# Tuning a minibinder against a RepB replication initiator

The target was a RepB family protein from Gammaproteobacteria, one of a group of proteins that initiate plasmid replication. The site in question lay mostly on helices, with contributions from a strand and several loops, including the tail of the chain shown here.

Target sequence: MFNEHLPPLLYQLKQFIKYNLEHVKSFKNKYSMRVYEWLLKELTQRKTNKANVKISIDDFKFMLMLENNYHEYKLLNHWVLKPIAKDLNTYSNMNISIEKYGRPADSLVFQCELENQ

The binder was a helical miniprotein of 75 residues that began with no reliable placement on the target.

Starting design: NEEERRELERDSRFIIASARELQRFKRAGRFTPEMRSLSEGAIFAAMILQVMVGNSRLRRQLAREASKLKAMLAQ

This is the structural model for those sequences.
């Protein structure tokens, strides 16, 4: 067996990812995947398909490793939040809207709902 | 529906097994860049399946394996 080949189980994993995660592979922004994961976990913990999830901007940035970036809300919104919302609403089974909270903005509210038939 | 439940449980066990195999390759010093990419996919699949699978044992196992892969990749 040549070392350049994946072991059978990992080849199956590669095919599983390609086939079953096609929606997330279409995300234009790697932050979209992490936010999708986070919101799915929140919905599971609350045992619901629809929720408003609040997070401080500092905690949100920590989750995405953005502590040293986008120090103004308008930059965070333009480069991070809007692309995430576009990705999730376009390419996933979750619909979201993101609202700022506070003057000046210090928190975000993610209004999210899973499309579950 | 029962068929969907069974498929989710099968996929969960598959992702758990895959994560453990990736960890074995890392411990053996045989971990490739492609396996790193697969580990990232497995972490994401585990997170999705945790939400969707109803079996609490499988949810805990998925969470544990995802955490192990994350720690492994941070090295």
């Amino acid at each position: 067996m040549f070392n350049e080949h994946l072991p059978p189980l990992l080849y199956q994993l590669k095919q599983f990812i390609k086939y079953n995660l096609e929606h997330v592979k279409s995300f234009k922004n790697k932050y979209s995947m992490r936010v999708y994961e986070w919101l799915l976990k929140e919905l599971t913990q609350r045992k619901t398909n629809k929720a408003n999830v609040k997070i401080s901007i500092d905690d949100f940035k920590f989750m995405l490793m953005l502590e040293n970036n986008y120090h103004e809300y308008k930059l965070l919104n333009h480069w991070v939040l809007k692309p995430i919302a576009k990705d999730l609403n376009t390419y996933s089974n979750m619909n979201i809207s993101i609202e700022k909270y506070g003057r000046p903005a210090d928190s975000l509210v993610f209004q999210c709902e899973l499309e579950n038939q | 529906n029962e068929e969907e439940r069974r498929e989710l449980e099968r996929d969960s066990r598959f992702i758990i097994a895959s994560a453990r195999e990736l960890q074995r390759f890392k411990r053996a010093g045989r971990f490739t860049p492609e396996m790193r990419s697969l580990s990232e996919g497995a972490i994401f699949a585990a997170m999705i399946l945790q939400v969707m699978v109803g079996n609490s044992r499988l949810r805990r196992q998925l969470a544990r394996e995802a955490s192990k892969l994350k720690a492994m990749l941070a090295q």

Each step mutated the incumbent, the best design up to that point. All structures and changes in binding described here were predicted, and none was measured.

## Step 1: S56P

S56P ranked about level with the starting design. Proline tends to disrupt helices, but putting one in the binder's third helix made no clear difference. Neither version had a trustworthy position on the target, so there were no contacts to compare. The serine stayed.

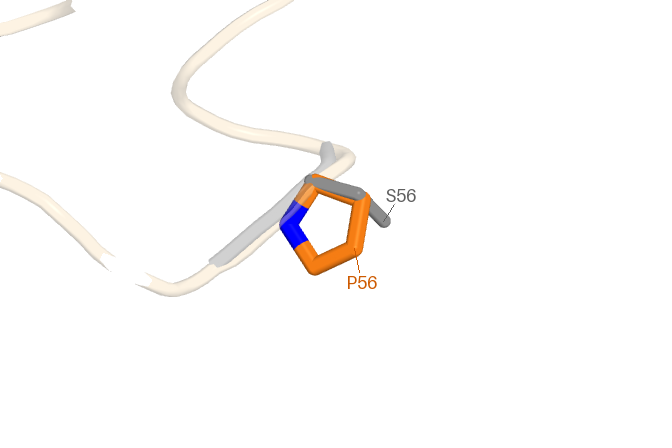
S56P, with the old binder overlaid on the new pose, the old side chain in gray and the new one in orange; target residues, blue in close-ups, are too distant to appear here. The close-ups each come from a single predicted structure, whose polar contacts are dashed; the text goes by what most predictions agree on, which may be fewer bonds.

## Step 2: A42F

A42F, in helix 2, was predicted to bind worse and was dropped. An aromatic ring needs much more room than a methyl group, so crowding was one possibility. With neither design reliably docked, the cause remained unknown.

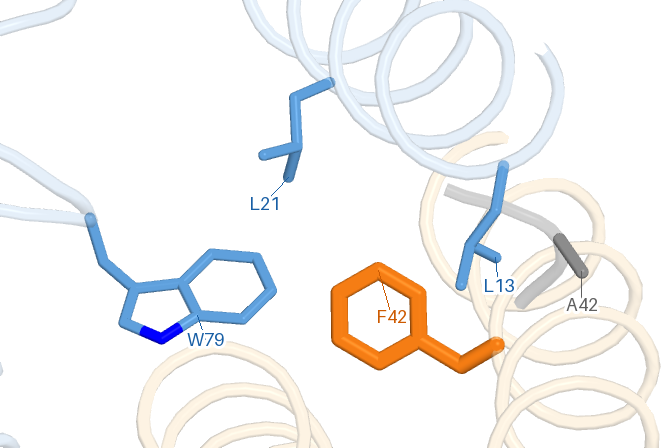
A42F, shown with target residues L13, L21 and W79.

## Step 3: A17E/L22I/G41A

A17E/L22I/G41A ranked worse than the starting design, which remained the incumbent. The mutations added a negative charge and a beta-branched side chain to helix 1, and a methyl group to helix 2. The binder's placement was still uncertain, and no single mutation could be blamed.

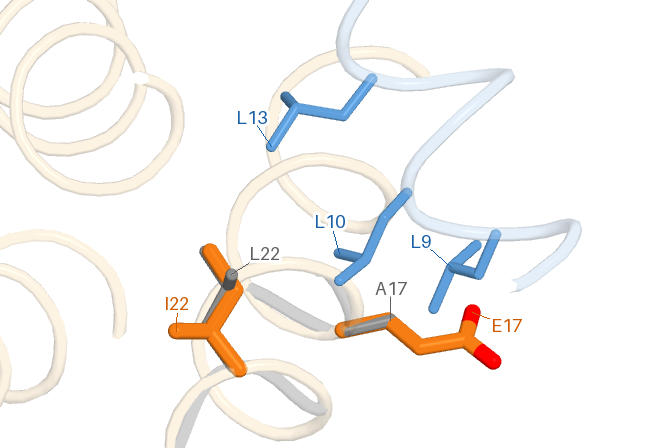
L22I and A17E beside target L9, L10 and L13, with the old binder overlaid on the new pose.

## Step 4: D11Q/S18A/F44I

D11Q/S18A/F44I was predicted to bind better and became the incumbent. For the first time, the binder had a well-defined position. On helix 1, Q11 rested against target F16 and A18 against target L13. On helix 2, I44 met target L21 and M33.

All of those partners are hydrophobic. Removing a charge at position 11 and a hydroxyl at position 18 plausibly suited such a surface, and isoleucine may have fitted more easily than phenylalanine. Because the mutations arrived together, this step could not divide the credit.

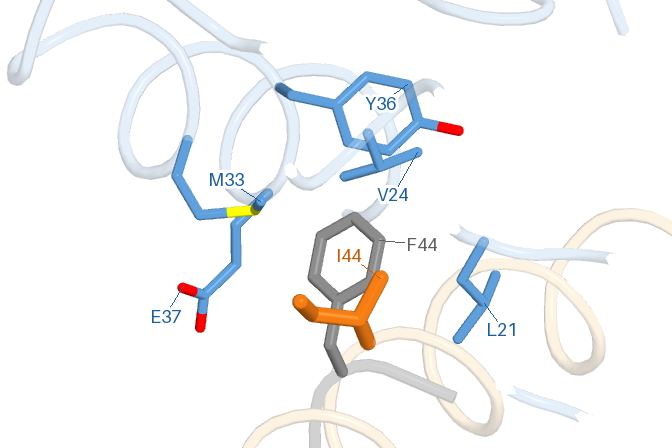
F44I among target residues L21, V24, M33, Y36 and E37.

## Step 5: I44L

I44L left predicted binding essentially unchanged. Like isoleucine, leucine touched target L21, but its other partner was target Y36 instead of M33. The two side chains differ only in where they branch, and in this design the exchange of contacts appeared to be an even trade. The incumbent kept I44.

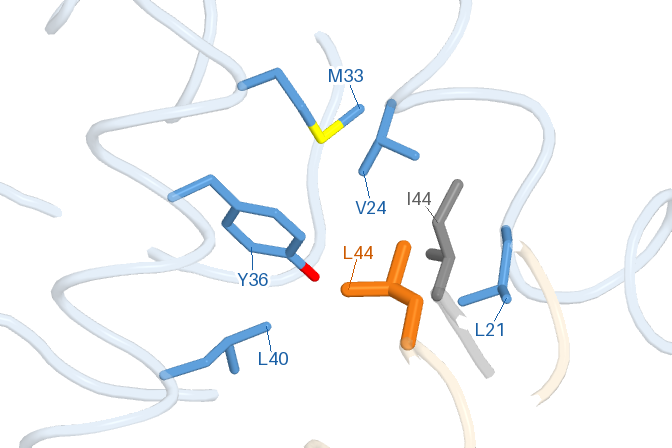
I44L with target L21, V24, M33, Y36 and L40.

## Step 6: E4R/E7R/F25Y

E4R/E7R/F25Y, all on helix 1, ranked better and was carried forward. Binder E4 had only grazed target N116, whereas R4 formed a hydrogen bond to it. Binder E7 had lacked a consistent partner, and R7 just reached target Q117. At position 25, tyrosine lay against target P7, as phenylalanine had.

Arginine is long and donates hydrogen bonds, which may have suited the target's polar tail, though the gain could only be assigned to the whole set.

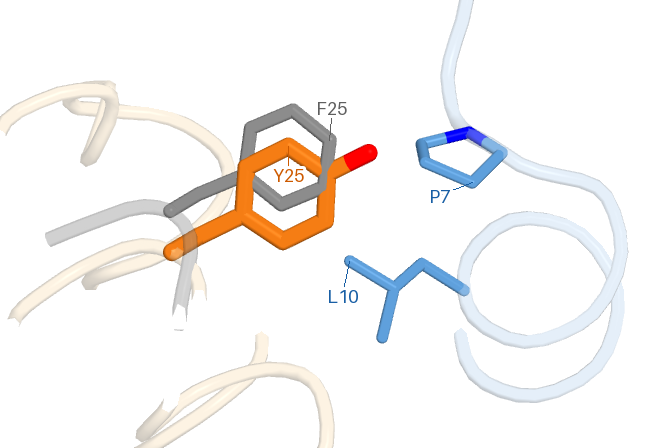
F25Y next to target P7 and L10.

## Step 7: R7M/E34K/I44Q

R7M/E34K/I44Q was predicted to bind far worse and was discarded. The binder could no longer be placed with confidence. In the incumbent, R7 had brushed target Q117, while E34 on helix 2 had leaned on target L6 and formed a salt bridge with target K14.

E34K would turn that attraction into repulsion, and I44Q would put a polar amide against the target's hydrophobic L21 and M33. Either could have contributed, and a role for R7M was not excluded.

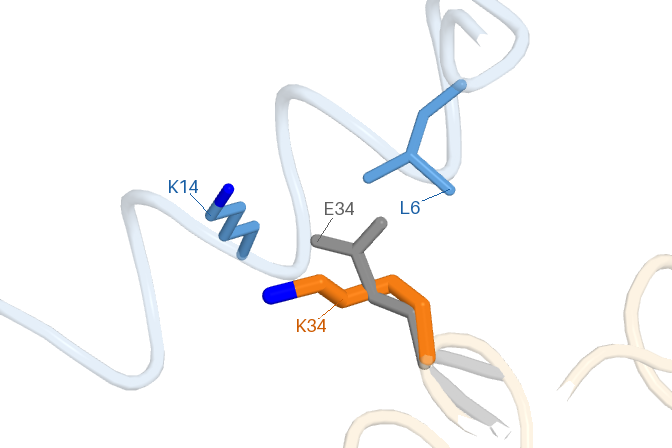
E34K near target L6 and K14, with the variant superimposed on the earlier design's pose.

## Step 8: Q11F

Q11F ranked worse, so the glutamine stayed. Binder Q11 had sat against target F16, and a second aromatic ring might seem a natural partner there. Instead, the variant lost its well-defined placement. The rigid, bulky ring may not have fitted where a flexible glutamine did.

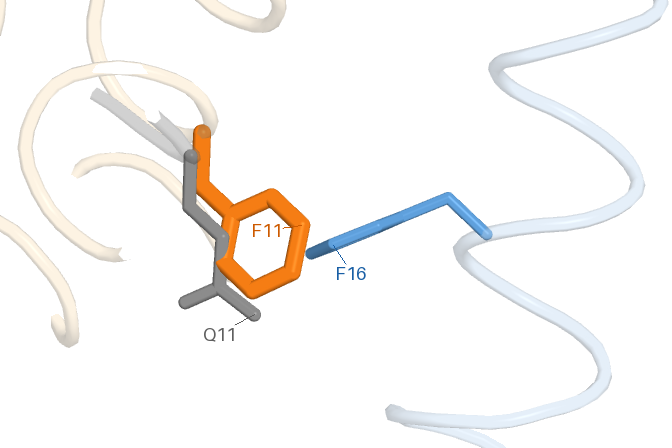
Q11F alongside target F16.

## Step 9: E34K/L38V/V51W

E34K/L38V/V51W, all on helix 2, ranked far worse and was rejected. The variant had no dependable docking arrangement, so the only clues came from the incumbent.

E34K again removed the acidic partner of target K14. L38V shortened a side chain that had reached target L6 and K14. V51W put the largest side chain where valine had nestled among target L43, T44, N49 and L114. Repulsion, lost packing and crowding were all plausible, and none was tested alone.

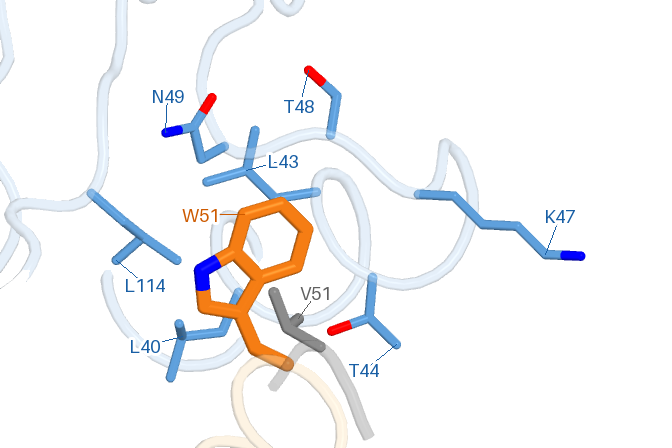
V51W with target L40, L43, T44, K47, T48, N49 and L114.

## Step 10: L8H

With L8H, the design was predicted to bind better, and it took over as incumbent. Leucine at this helix 1 position had made no lasting contact, while histidine lightly touched target Q117. Elsewhere, binder R4 gained packing against target N116, and binder M52 against target L114. A polar side chain may have helped the target's tail settle against the binder.

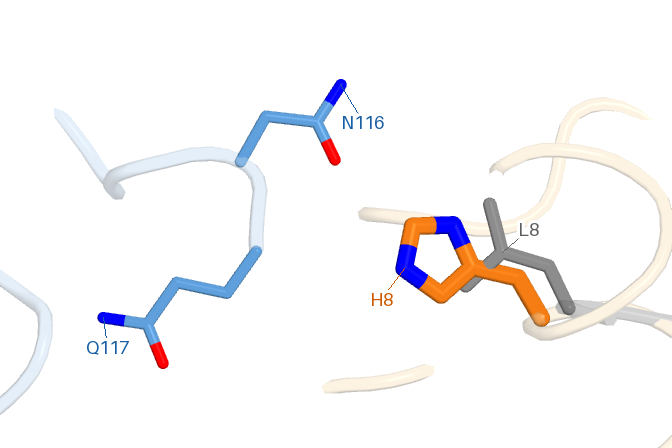
L8H near target N116 and Q117.

## Step 11: I48L

I48L ranked worse and was not kept. Both side chains contacted target L40 from helix 2, but other contacts disappeared. Binder R4 and M52 lost their packing against target N116 and L114, respectively, and binder R7 lost the hydrogen bond it had by then formed with the backbone of target Q117. The altered branching may have shifted how the binder sat against the tail.

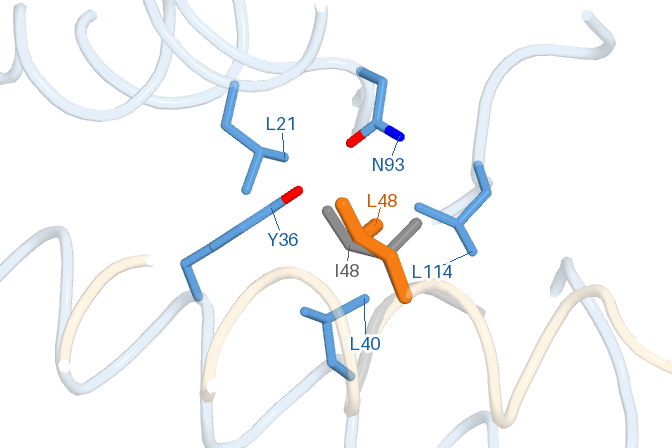
I48L among target L21, Y36, L40, N93 and L114.

## Step 12: M52Q

M52Q, on helix 2, was predicted to bind better and joined the incumbent. Methionine had pressed against target L114 and N116, whereas glutamine only skimmed target L114, E115 and Q117. These lighter contacts did not explain the gain, although an amide might be more at home beside the polar tail.

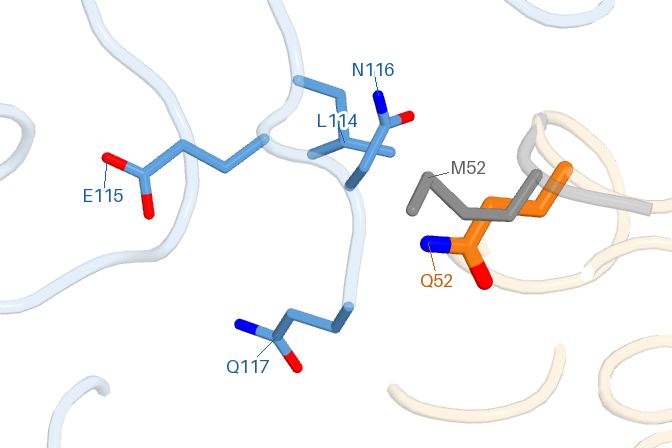
M52Q with target L114, E115, N116 and Q117.

## Step 13: F14R/I44L/I48L

F14R/I44L/I48L ranked worse, leaving the incumbent in place. On helix 1, binder F14 had spread across target L9, Q12, L13 and F16, and arginine retained only a faint contact with Q12. Binder L44 again exchanged target M33 for Y36, and position 48 moved from target L40 to L114.

Binder A17, L38 and A45 picked up contacts with target L9, L13 and F16, respectively, but these evidently did not compensate. Losing the aromatic ring was a likely cost, although I48L had already ranked worse alone.

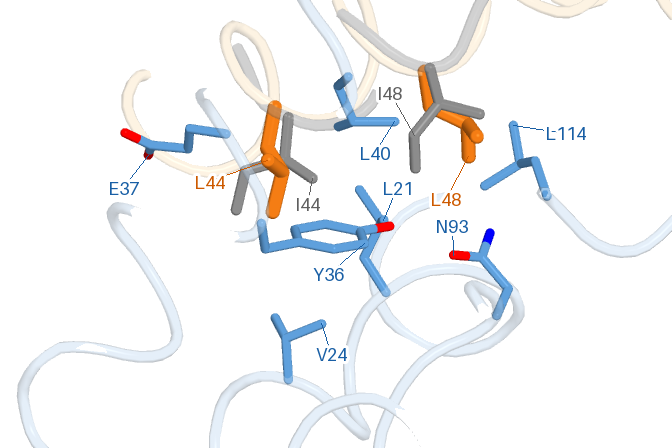
I44L and I48L with target L21, V24, Y36, E37, L40, N93 and L114.

## Step 14: Q11D

Q11D, a return to the starting residue, was predicted to bind far worse and was dropped. Aspartate still lay against target F16, so the partner alone did not account for the fall. A likely reason was the cost of shielding a charged carboxylate from water against a hydrophobic ring. This single reversal suggested that D11Q had mattered in step 4.

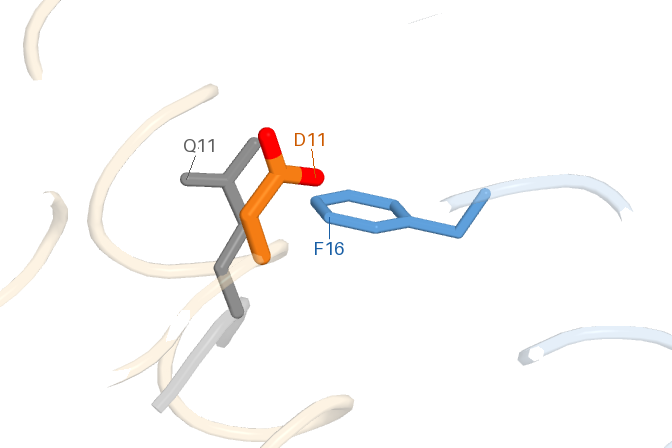
Q11D beside target F16.

## Step 15: I44L

I44L ranked better this time and was adopted. As in step 5, the side chain kept target L21 and traded target M33 for Y36, so its own contacts did not explain the different outcome. The binder had since acquired E4R/E7R/F25Y, L8H and M52Q, and the value of this subtle change in shape may have depended on that background.

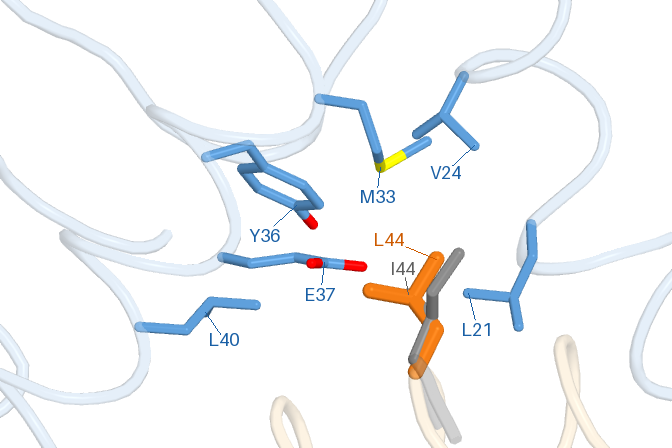
I44L surrounded by target L21, V24, M33, Y36, E37 and L40.

## Step 16: R7E

R7E ranked about the same as the incumbent, which kept its arginine. The hydrogen bond from binder R7 to the backbone of target Q117 vanished, and glutamate found no stable partner. That bond apparently contributed little, since even reversing the charge was tolerated.

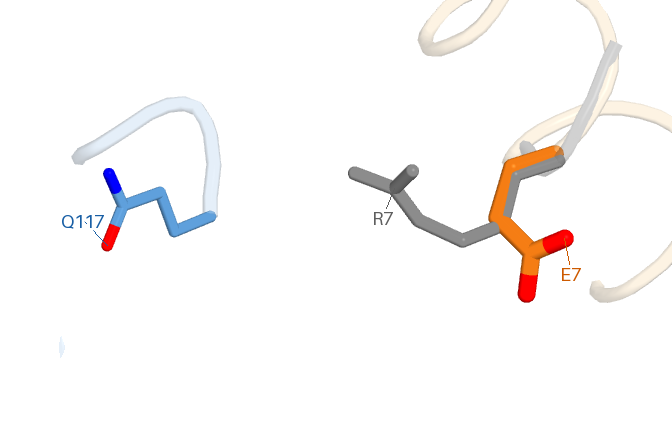
R7E near target Q117.

## The final design

The best design came from step 15 and carried E4R/E7R/L8H/D11Q/S18A/F25Y/F44L/M52Q. It ranked far better than the start, with a confidently predicted interface.

Final sequence: NEERRRRHERQSRFIIAAARELQRYKRAGRFTPEMRSLSEGAILAAMILQVQVGNSRLRRQLAREASKLKAMLAQ

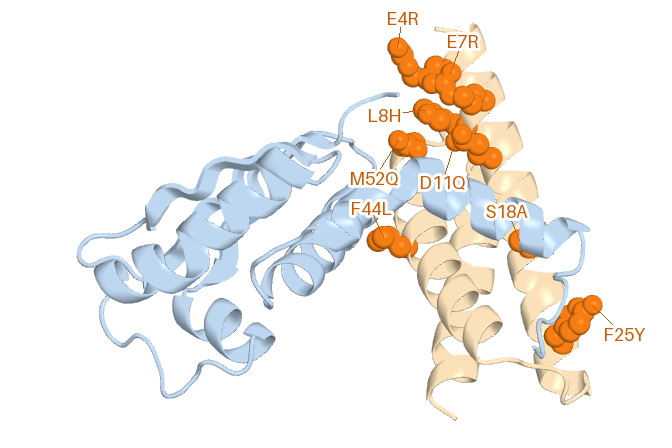
The final complex, with the target in pale blue, the binder in pale orange and side chains that differ from the start as orange spheres.

## What this target wants from a binder

The predictions favored a largely hydrophobic face built from helices 1 and 2. On helix 1, aromatic F14 and small A18 covered the patch around target L13, while Y25 met target P7. Binder position 11 gave the clearest preference: neutral, flexible glutamine against target F16, with phenylalanine ranking worse and aspartate far worse.

On helix 2, the favored side chains were aliphatic: leucine at 44 against target L21 and Y36, isoleucine at 48 against target Y36 and L40, and the original L38 and V51. Leucine matched or beat isoleucine at 44 but ranked worse at 48. Acidic binder E34 complemented target K14.

Near the target's tail, the predictions favored polar binder residues, particularly H8 and Q52. Binder R4 also made contact there, while position 7 accepted either charge.

Beyond Q11D, Q11F and I48L, the results argued against A42F, though it was tried only in the starting design. F14R, E34K, L38V, I44Q and V51W also looked worth avoiding, with less certainty, because each ranked worse only in combination with other mutations.